User: The target is an Actinomycetes ChrB N-terminal domain-containing protein: MWRELRRAGATLLGQGVWAVPDAPVFADGIARTEELAERGDGEVTVLAASGRNESDAARLEALFTAERSEEWAEFISDCANFDAEIDKEIRIAKFTIAELEEEEHSLERLRRWHRELTARDVFGAPEVTEANQQLKHCIERLAGYTERVFTALHQL

The starting binder is this nanobody: QVQLQESGGGLVQPGSSLRLSCAASGFDFDDDIMAWVRQAPGKGPEWVSSIDQSGSRSWYATSVKGRFSISRDNPSKTLYLQMNSLRPEDSAVYYCARNAVSGRGGDYDYRGQGTQVTVSS

Backbone model:
């Protein structure tokens, strides 16, 4: 049960208490958690709630956004790994269709992950600007690598 | 053969410091982004930190930011993790990793046997 809440992006507030913004992107995760409880995998009570004042509301948003910042930092690290892989393939002149397809799959994973993080980042973590820039860079690097692969194949 | 060997773990009290080391061989260490991943009993792997090839940029999980410091020494092919202000929740087996397929602490292509860190009073 708690795995579904964590997967959905819920924030742990205390033992047994989780919070998630009231937005459509989180609805499926809540529904799956309720389904697990109905099948006897525990009990869950879902409440609509808000901070009693601006300070409490801001604290909850900050806790949630701090978790998004960690996810963005990990994403940015993976973008750097993708960029480094392209550098290596170019340096060793590995210009094959098979390698191009592997790099295309890697970039598609990053694009999907970026969409998922963007949808969950409902308050706007500060890392989003760098994450967008790094993804754009990866797209440009793959385009450049693609051109080198086709140039190399034409010269065979 | 890719080989990663972690060391420097131990049993310490809360608030203590430890420095983990990872000796790497069998690949071009200088060309790879390196990471630390930890795994507590009954939990999945958790990404801790990553460092770029030159050591000029590093990334941290929120739970360790400000307390842990990742570094590398490319001449000696060694990755480090300086862990300060250790807490009981930091207790885990720590692995260094190459080629992080998923930065969410998922399966990594290569990792060693790990080094145990236990923080308890």
């Amino acid at each position: 049960m708690w795995r579904e809440l964590r997967r959905a992006g819920a924030t742990l507030l205390g033992q047994g208490v989780w919070a998630v913004p009231d937005a459509p992107v989180f609805a499926d995760g809540i529904a799956r958690t309720e389904e697990l409880a109905e099948r006897g995998d525990g009990e869950v009570t879902v409440l609509a709630a808000s901070g009693r004042n601006e300070s409490d509301a801001a604290r909850l948003e900050a806790l949630f956004t701090a978790e998004r910042s960690e996810e963005w930092a990990e994403f940015i690290s993976d973008c750097a790994n993708f960029d480094a892989e392209i550098d290596k393939e170019i340096r060793i002149a590995k210009f094959t269709i098979a390698e191009l397809e592997e790099e295309e799959h890697s970039l598609e994973r990053l694009r999907r992950w970026h969409r998922e993080l963007t949808a969950r980042d409902v308050f706007g973590a500060p890392e989003v600007t760098e994450a967008n820039q790094q993804l754009k860079h990866c797209i440009e690097r793959l385009a450049g690598y693609t051109e080198r692969v086709f140039t190399a194949l034409h010269q065979l | 053969q890719v080989q990663l060997q972690e060391s420097g773990g131990g049993l310490v009290q809360p608030g203590s410091s430890l420095r983990l080391s990872c000796a790497a061989s069998g690949f071009d260490f200088d060309d790879d982004i390196m990471a630390w991943v930890r795994q507590a009993p009954g939990k999945g792997p958790e990404w801790v930190s990553s460092i770029d090839q030159s050591g000029s940029r590093s990334w941290y999980a929120t739970s360790v930011k400000g307390r842990f410091s990742i570094s590398r020494d490319n001449p000696s092919k060694t990755l480090y993790l300086q862990m300060n202000s250790l807490r009981p929740e930091d207790s885990a087996v720590y692995y260094c990793a190459r080629n992080a397929v998923s930065g969410r602490g998922g399966d990594y292509d290569y990792r060693g046997q790990g080094t145990q860190v236990t923080v308890s009073s």

Where does it sit?

Advisor: It lies against a helical face of the target, mainly the stretch from Ala66 to Arg91. There, acidic Glu70, Glu74, Asp78 and Glu85 accompany the small Ala73, Ser77 and Ala80, with basic Lys88 and Arg91 at one end. Numbering is sequential along each chain, rather than by an antibody scheme. Nothing here is measured in a lab: the structures are predicted, and each effect is judged from the modelled interface.

User: What does D32Y do in the binder's CDR1?

Advisor: Computed binding goes down. Binder Asp32 forms a salt bridge with target Lys88, which tyrosine has no charge to maintain. The variant cannot be placed reliably on the target, so that explanation is only an inference. The starting design remains the running best.

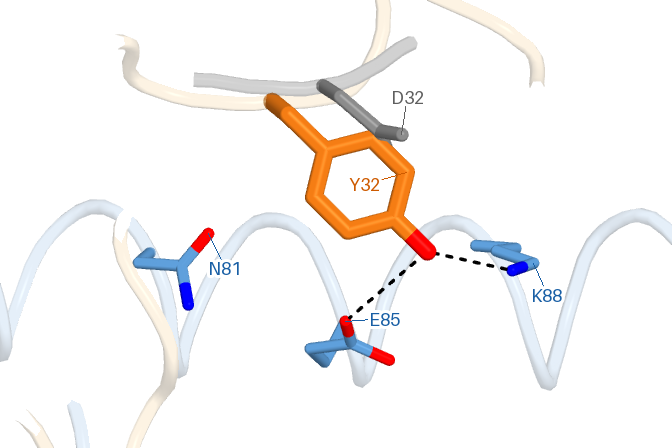
D32Y is shown near target Asn81, Glu85 and Lys88, with the old side chain gray, the new one orange and target residues blue. Only one of the repeated predictions is pictured each time, with dashes for its possible hydrogen bonds; the discussion ignores those that don't recur across predictions.

User: How about I33V+N99G+S102G?

Advisor: The combination is predicted to be beneficial and becomes the running best. In CDR1, Val33 rests against target Ala80 and Asn81, as isoleucine does. In CDR3, position 99 only grazes target Asn81 before and after, while position 102 goes from brushing target Glu74 and Asp78 to brushing Asp78 alone. Elsewhere, binder Asp28 gains a salt bridge to target Arg91, and binder Arg104 approaches the like-charged target Arg120. The glycines may let the loop settle more easily, but this variant cannot separate the edits.

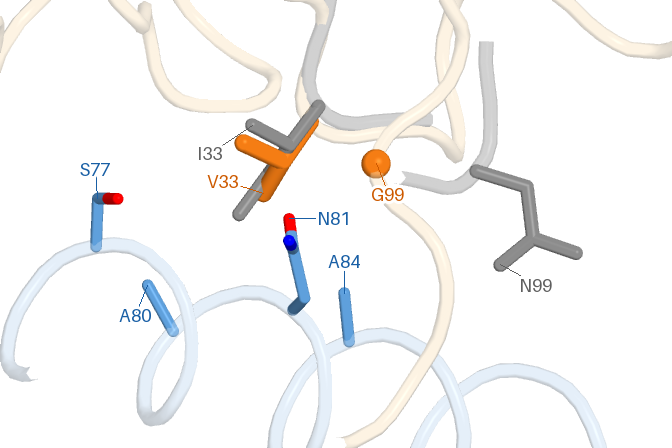
I33V and N99G are shown with target Ser77, Ala80, Asn81 and Ala84.

User: And D107Q, further along CDR3?

Advisor: It is predicted to be neutral, so Asp107 stays. Neither side chain holds a lasting contact with the target. The bridge from binder Asp28 to target Arg91 disappears without evident cost, suggesting that it contributes little.

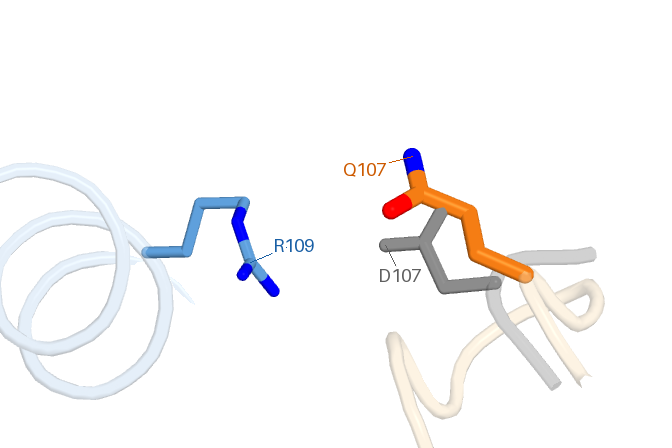
D107Q is shown with target Arg109.

User: What happens with R104P?

Advisor: Computed binding drops sharply, and the edit is left behind. In the running best, binder Arg104 makes a salt bridge with target Glu116, though it also lies near target Arg120. With proline, no dependable arrangement of the complex emerges. Proline removes the charge, restricts the backbone and lacks an amide hydrogen, any of which might upset this loop.

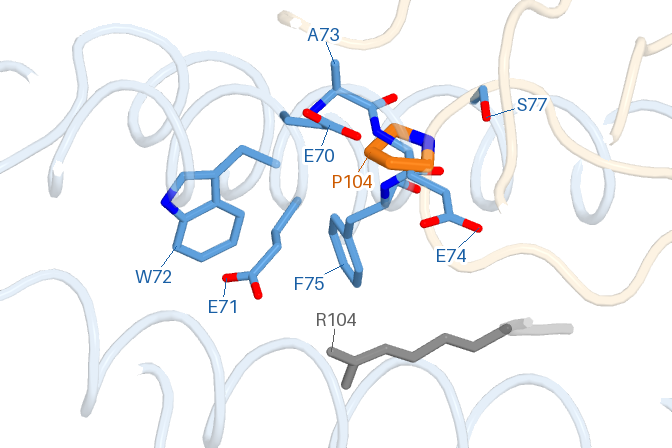
R104P is laid onto the earlier design's pose, beside target residues including Glu70, Ala73, Glu74 and Ser77.

User: What about R98K, at the base of CDR3?

Advisor: It is predicted to stabilize the complex greatly, and it joins the running best. Binder Arg98 sits close to target Lys88, positive against positive, whereas Lys98 has no persistent target contact. Lysine keeps the charge on a smaller end group, so relief of that repulsion is a plausible reason.

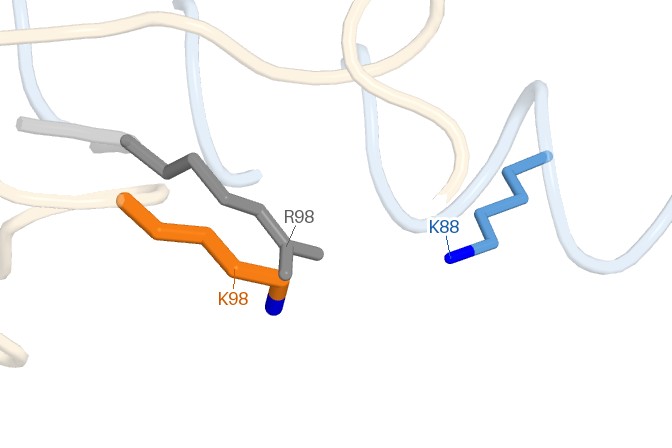
R98K is shown with target Lys88.

User: G99N puts the original residue back. How does that fare?

Advisor: The reversal is predicted to be deleterious, so Gly99 stays. In the current running best, the backbone of binder Gly99 hydrogen-bonds to target Asn81. Asn99 only skims target Asn81 and Glu85, and the backbone of binder Ala100 bonds to Asn81 instead. This isolates one of the earlier combined edits and supports glycine over asparagine, at least alongside Lys98.

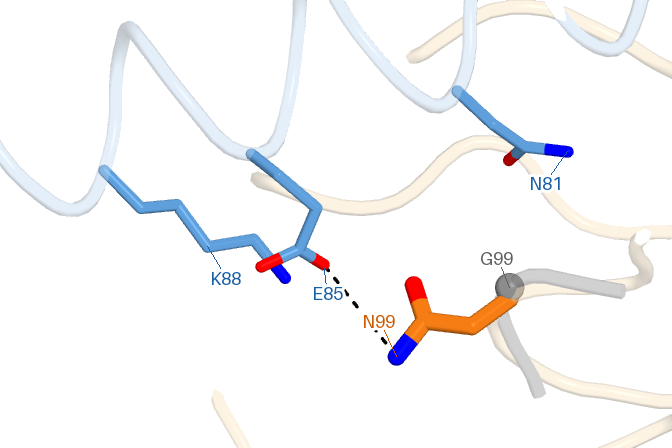
G99N is shown with target Asn81, Glu85 and Lys88.

User: What does W59S do in CDR2?

Advisor: It is predicted to destabilize the complex severely and is not kept. Binder Trp59 spreads its ring over target Ile76, Ser77 and Ala80, while serine reaches only Ser77. The nanobody shifts: its Trp47 meets target Ser77 and its Ser63 gains a backbone hydrogen bond to target Glu70, but its Val33 and Gln53 lose their packing against target Ala80 and Ala84, respectively. The broad ring appears to anchor the binder where small side chains leave the helix accessible.

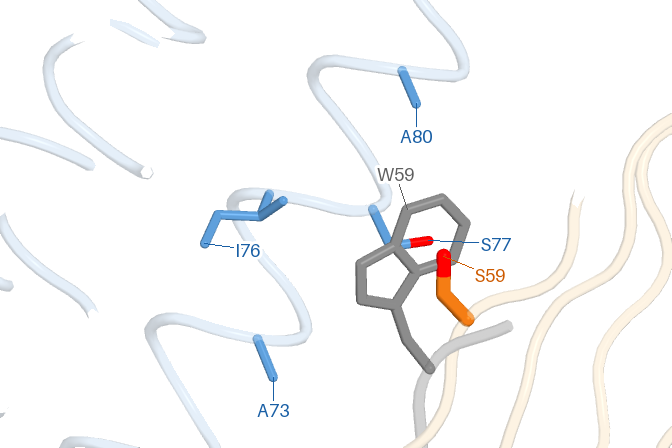
W59S is shown with target Ala73, Ile76, Ser77 and Ala80.

User: How does G99H compare with the running best?

Advisor: Computed binding goes down, and glycine is retained. Binder His99 keeps the backbone hydrogen bond to target Asn81, adds hydrogen bonds to target Ser77 and Asp78, and packs against all of them. Binder Val101 also meets target Leu110, and the backbone of binder Gly103 bonds to target Asp78. These added contacts do not explain the decline.

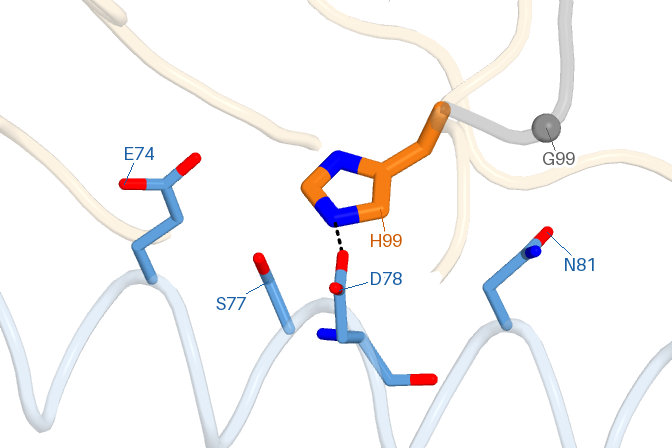
G99H is shown with target Glu74, Ser77, Asp78 and Asn81.

User: What is the effect of D31R+D32T+G105E?

Advisor: Together they are predicted to be deleterious, and none carries forward. Binder Asp31 forms a salt bridge with target Arg91, whereas Arg31 presses a positive charge against it. Binder Asp32, here near the like-charged target Glu85, becomes a threonine with no stable contact, and binder position 105 stays unengaged either way. The charge reversal at 31 is the likeliest cause, though it is not tested alone.

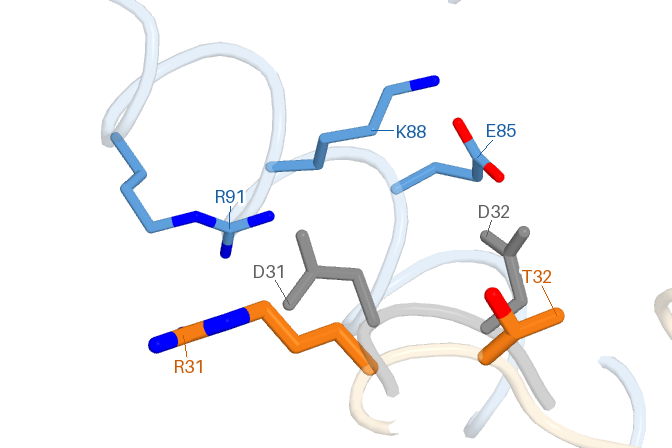
D31R and D32T are shown with target Glu85, Lys88 and Arg91.

User: And G99F+G102Q+R104L, all in CDR3?

Advisor: This variant is predicted to destabilize the complex, leaving the running best unchanged. Binder Phe99 lies against target Asp78 and Asn81 but lacks glycine's backbone hydrogen bond. Binder position 102 trades its backbone bond to target Asp78 for packing against target Glu85 and Glu103. Binder Arg104, now modelled against target Arg7 and bonded to its backbone, becomes a leucine that just brushes target Arg109. The lost hydrogen bonds may matter, but no single edit can be blamed.

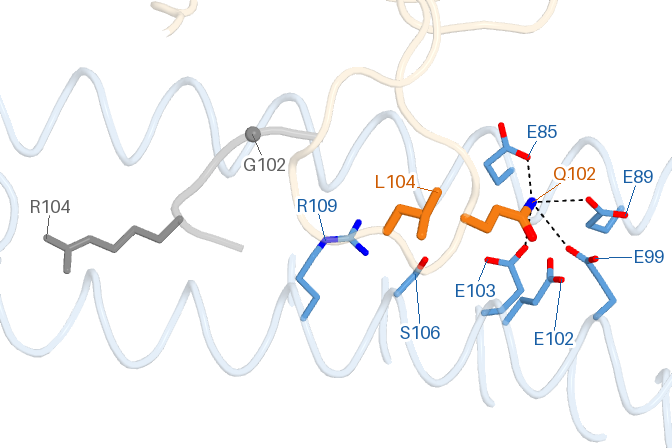
G102Q and R104L are shown with the old binder laid onto the new pose, near target residues including Glu85, Glu103 and Arg109.

User: What does A100D do?

Advisor: Computed binding falls, so Ala100 stays. The binder's alanine lightly touches target Asp78 and Asn81, while aspartate grazes only Asn81. Binder Tyr108 also loses its hydrogen bond to target Glu74. An extra negative charge probably suits this acidic stretch poorly.

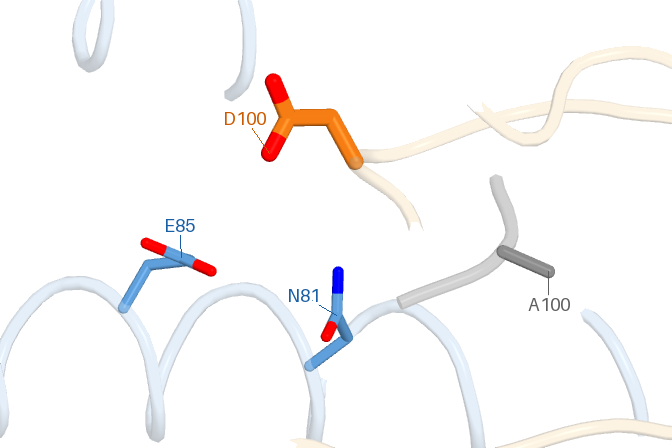
A100D is shown with target Asn81 and Glu85, with the old binder laid onto the new pose.

User: What about R104Q?

Advisor: Computed binding is essentially unchanged, and the running best keeps arginine. Binder Gln104 gives up the packing and hydrogen bond at target Arg7, but also removes the like-charge pairing with target Arg120, and only skims both. Since the charge seems dispensable here, the earlier proline result more likely reflects a constrained backbone.

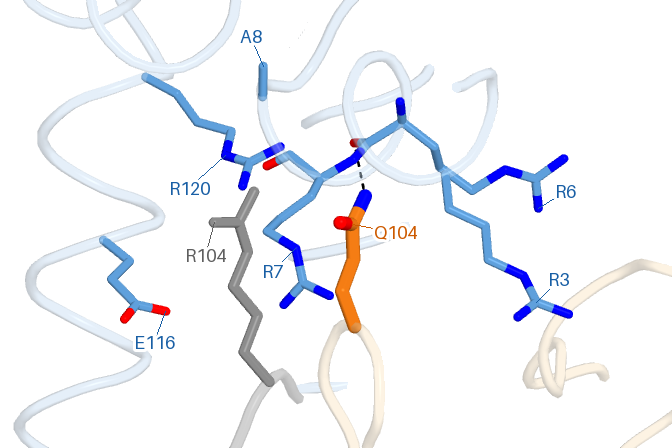
R104Q is shown with target residues including Arg7, Glu116 and Arg120.

User: And D30S in CDR1?

Advisor: The edit is predicted to be neutral and is not adopted. Unlike its neighbor Asp31, binder position 30 makes no sustained contact with the target as either residue.

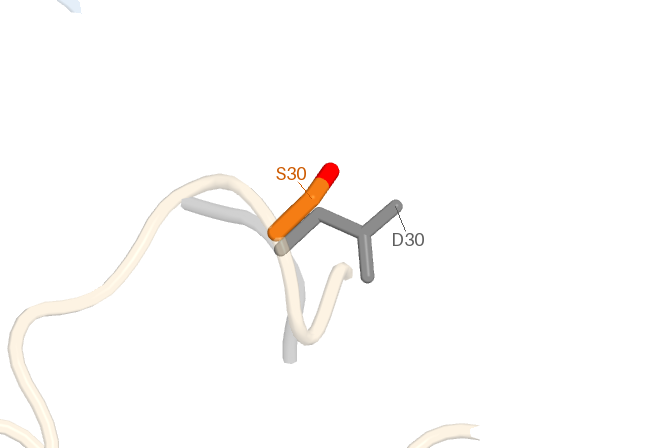
D30S is shown with no target residue close enough to be drawn.

User: How does D31F+W59Y+G103V fare?

Advisor: It is predicted to be strongly deleterious and is set aside. In the running best, binder Asp31 pairs with target Arg91, binder Trp59 covers the patch around target Ser77, and binder Gly103 brushes target Glu74 and Trp113. The variant's placement is too uncertain to describe new contacts. The lost charge, the smaller ring and the stiffer loop could each contribute.

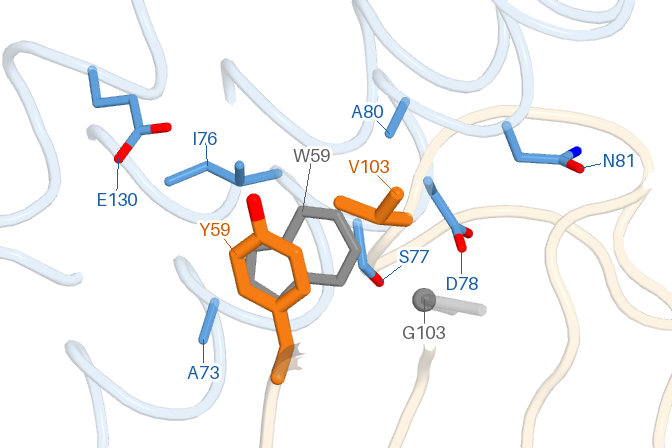
W59Y and G103V are laid onto the earlier design's pose, near target residues including Ile76, Ser77, Asp78 and Ala80.

User: What happens with G99S?

Advisor: Serine is predicted to destabilize the complex, so glycine remains. The backbone hydrogen bond from binder Gly99 to target Asn81 gives way to glancing contact with target Asp78 and Asn81. Even a small side chain may disturb a loop shape that glycine allows, without offering enough in return.

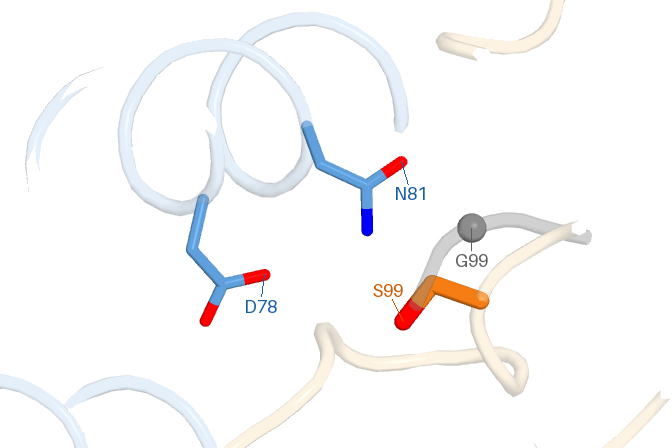
G99S is shown with target Asp78 and Asn81.

User: What about R57K+W59F+G103I?

Advisor: Computed binding goes down steeply, and the running best stands. The edits alter binder Arg57, which forms a salt bridge with target Glu130, along with the binder's packing residue Trp59 and lightly engaged Gly103. No trustworthy pose results, so the cause is unresolved. Like the variant with Tyr59, this one both shrinks the ring and puts a branched residue at 103, so neither shows whether a smaller aromatic alone would serve.

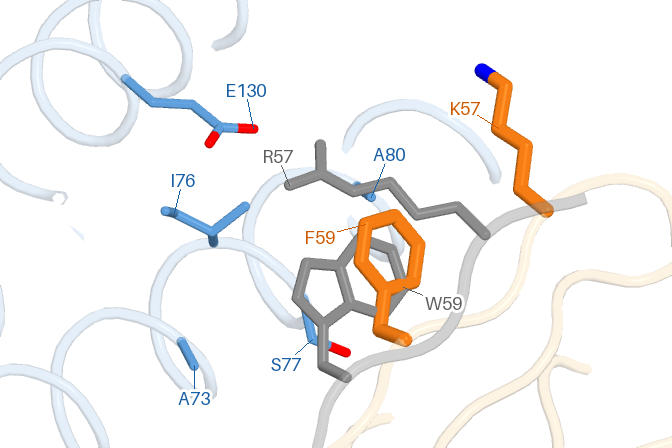
W59F and R57K are shown with target Ala73, Ile76, Ser77, Ala80 and Glu130.

User: What happens with G99K?

Advisor: Computed binding goes up, and this becomes the running best. Binder Lys99 preserves the backbone hydrogen bond to target Asn81 and adds a salt bridge to target Glu74. Binder Lys98 now hydrogen-bonds to target Asn81 and pairs with target Glu85, and binder Val101 packs against that same asparagine, although binder Tyr108 loses its bond to Glu74. A long, positive side chain plausibly repays the loss of glycine on this acidic surface, as asparagine, serine and mostly uncharged histidine do not.

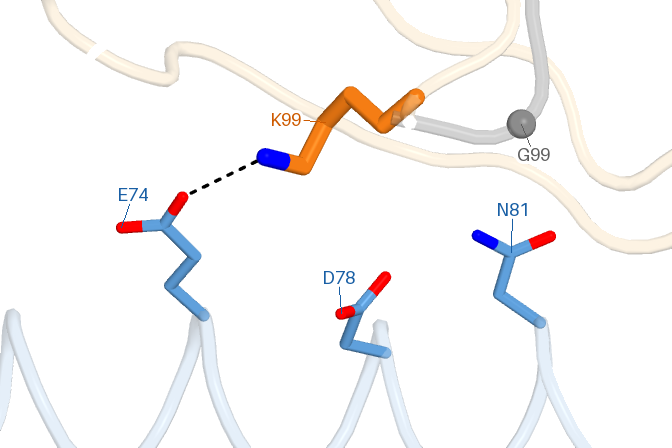
G99K is shown with target Glu74, Asp78 and Asn81.

User: And A100E?

Advisor: It is predicted to be deleterious, so alanine stays. Either residue at binder position 100 only grazes target Asp78 and Asn81, but the surroundings rearrange. Binder Lys99 gains a salt bridge to target Asp78, binder Gly105 and Tyr108 hydrogen-bond to target Glu74, and binder Asp109 no longer sits near target Glu85. Against that, binder Lys98 loses its links to target Asn81 and Glu85. The contacts are mixed, but the aspartate result also suggests that negative charge is unwelcome here.

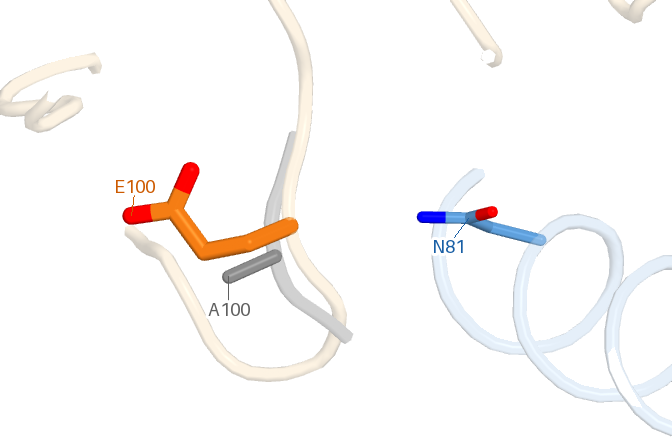
A100E is shown with target Asn81.

User: Which design is best overall?

Advisor: It is the one carrying I33V+R98K+N99K+S102G relative to the start. Its computed binding is far higher than the starting nanobody's, and its interface is predicted with moderate confidence.

Its sequence is: QVQLQESGGGLVQPGSSLRLSCAASGFDFDDDVMAWVRQAPGKGPEWVSSIDQSGSRSWYATSVKGRFSISRDNPSKTLYLQMNSLRPEDSAVYYCAKKAVGGRGGDYDYRGQGTQVTVSS

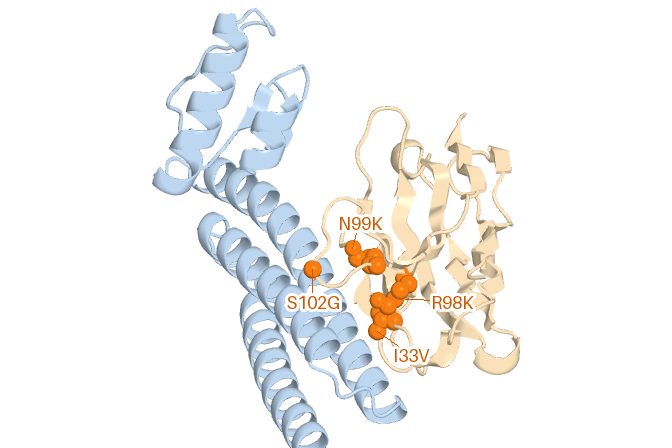
The whole final complex is shown with the target pale blue, the binder pale orange and the side chains that differ from the start as orange spheres.

User: What does this target want from a binder?

Advisor: The predictions favor a broad aromatic contact on the helix, with charges matched to the surface around it. Binder Trp59 covers target Ile76, Ser77 and Ala80, flanked by binder Val33 and Trp47. In CDR3, they favor lysines at 98 and 99, which reach target Glu85 and Glu74 and hydrogen-bond to target Asn81. Binder Val101 adds packing around target Phe82 and Leu110, and the backbone of binder Gly102 bonds to target Asp78. At the edges, binder Asp31, Asp32 and Arg57 pair with target Arg91, Lys88 and Glu130, respectively, though only Asp32 is tested alone.

The predictions disfavor serine at binder position 59, tyrosine at 32, acids at 100, proline at 104, and asparagine, serine or histidine at 99. Replacing Asp31 or putting a branched residue at 103 is suspect, but only from combined edits. Binder positions 30 and 107 tolerate the polar replacements tried, and 104 accepts glutamine, with no predicted gain.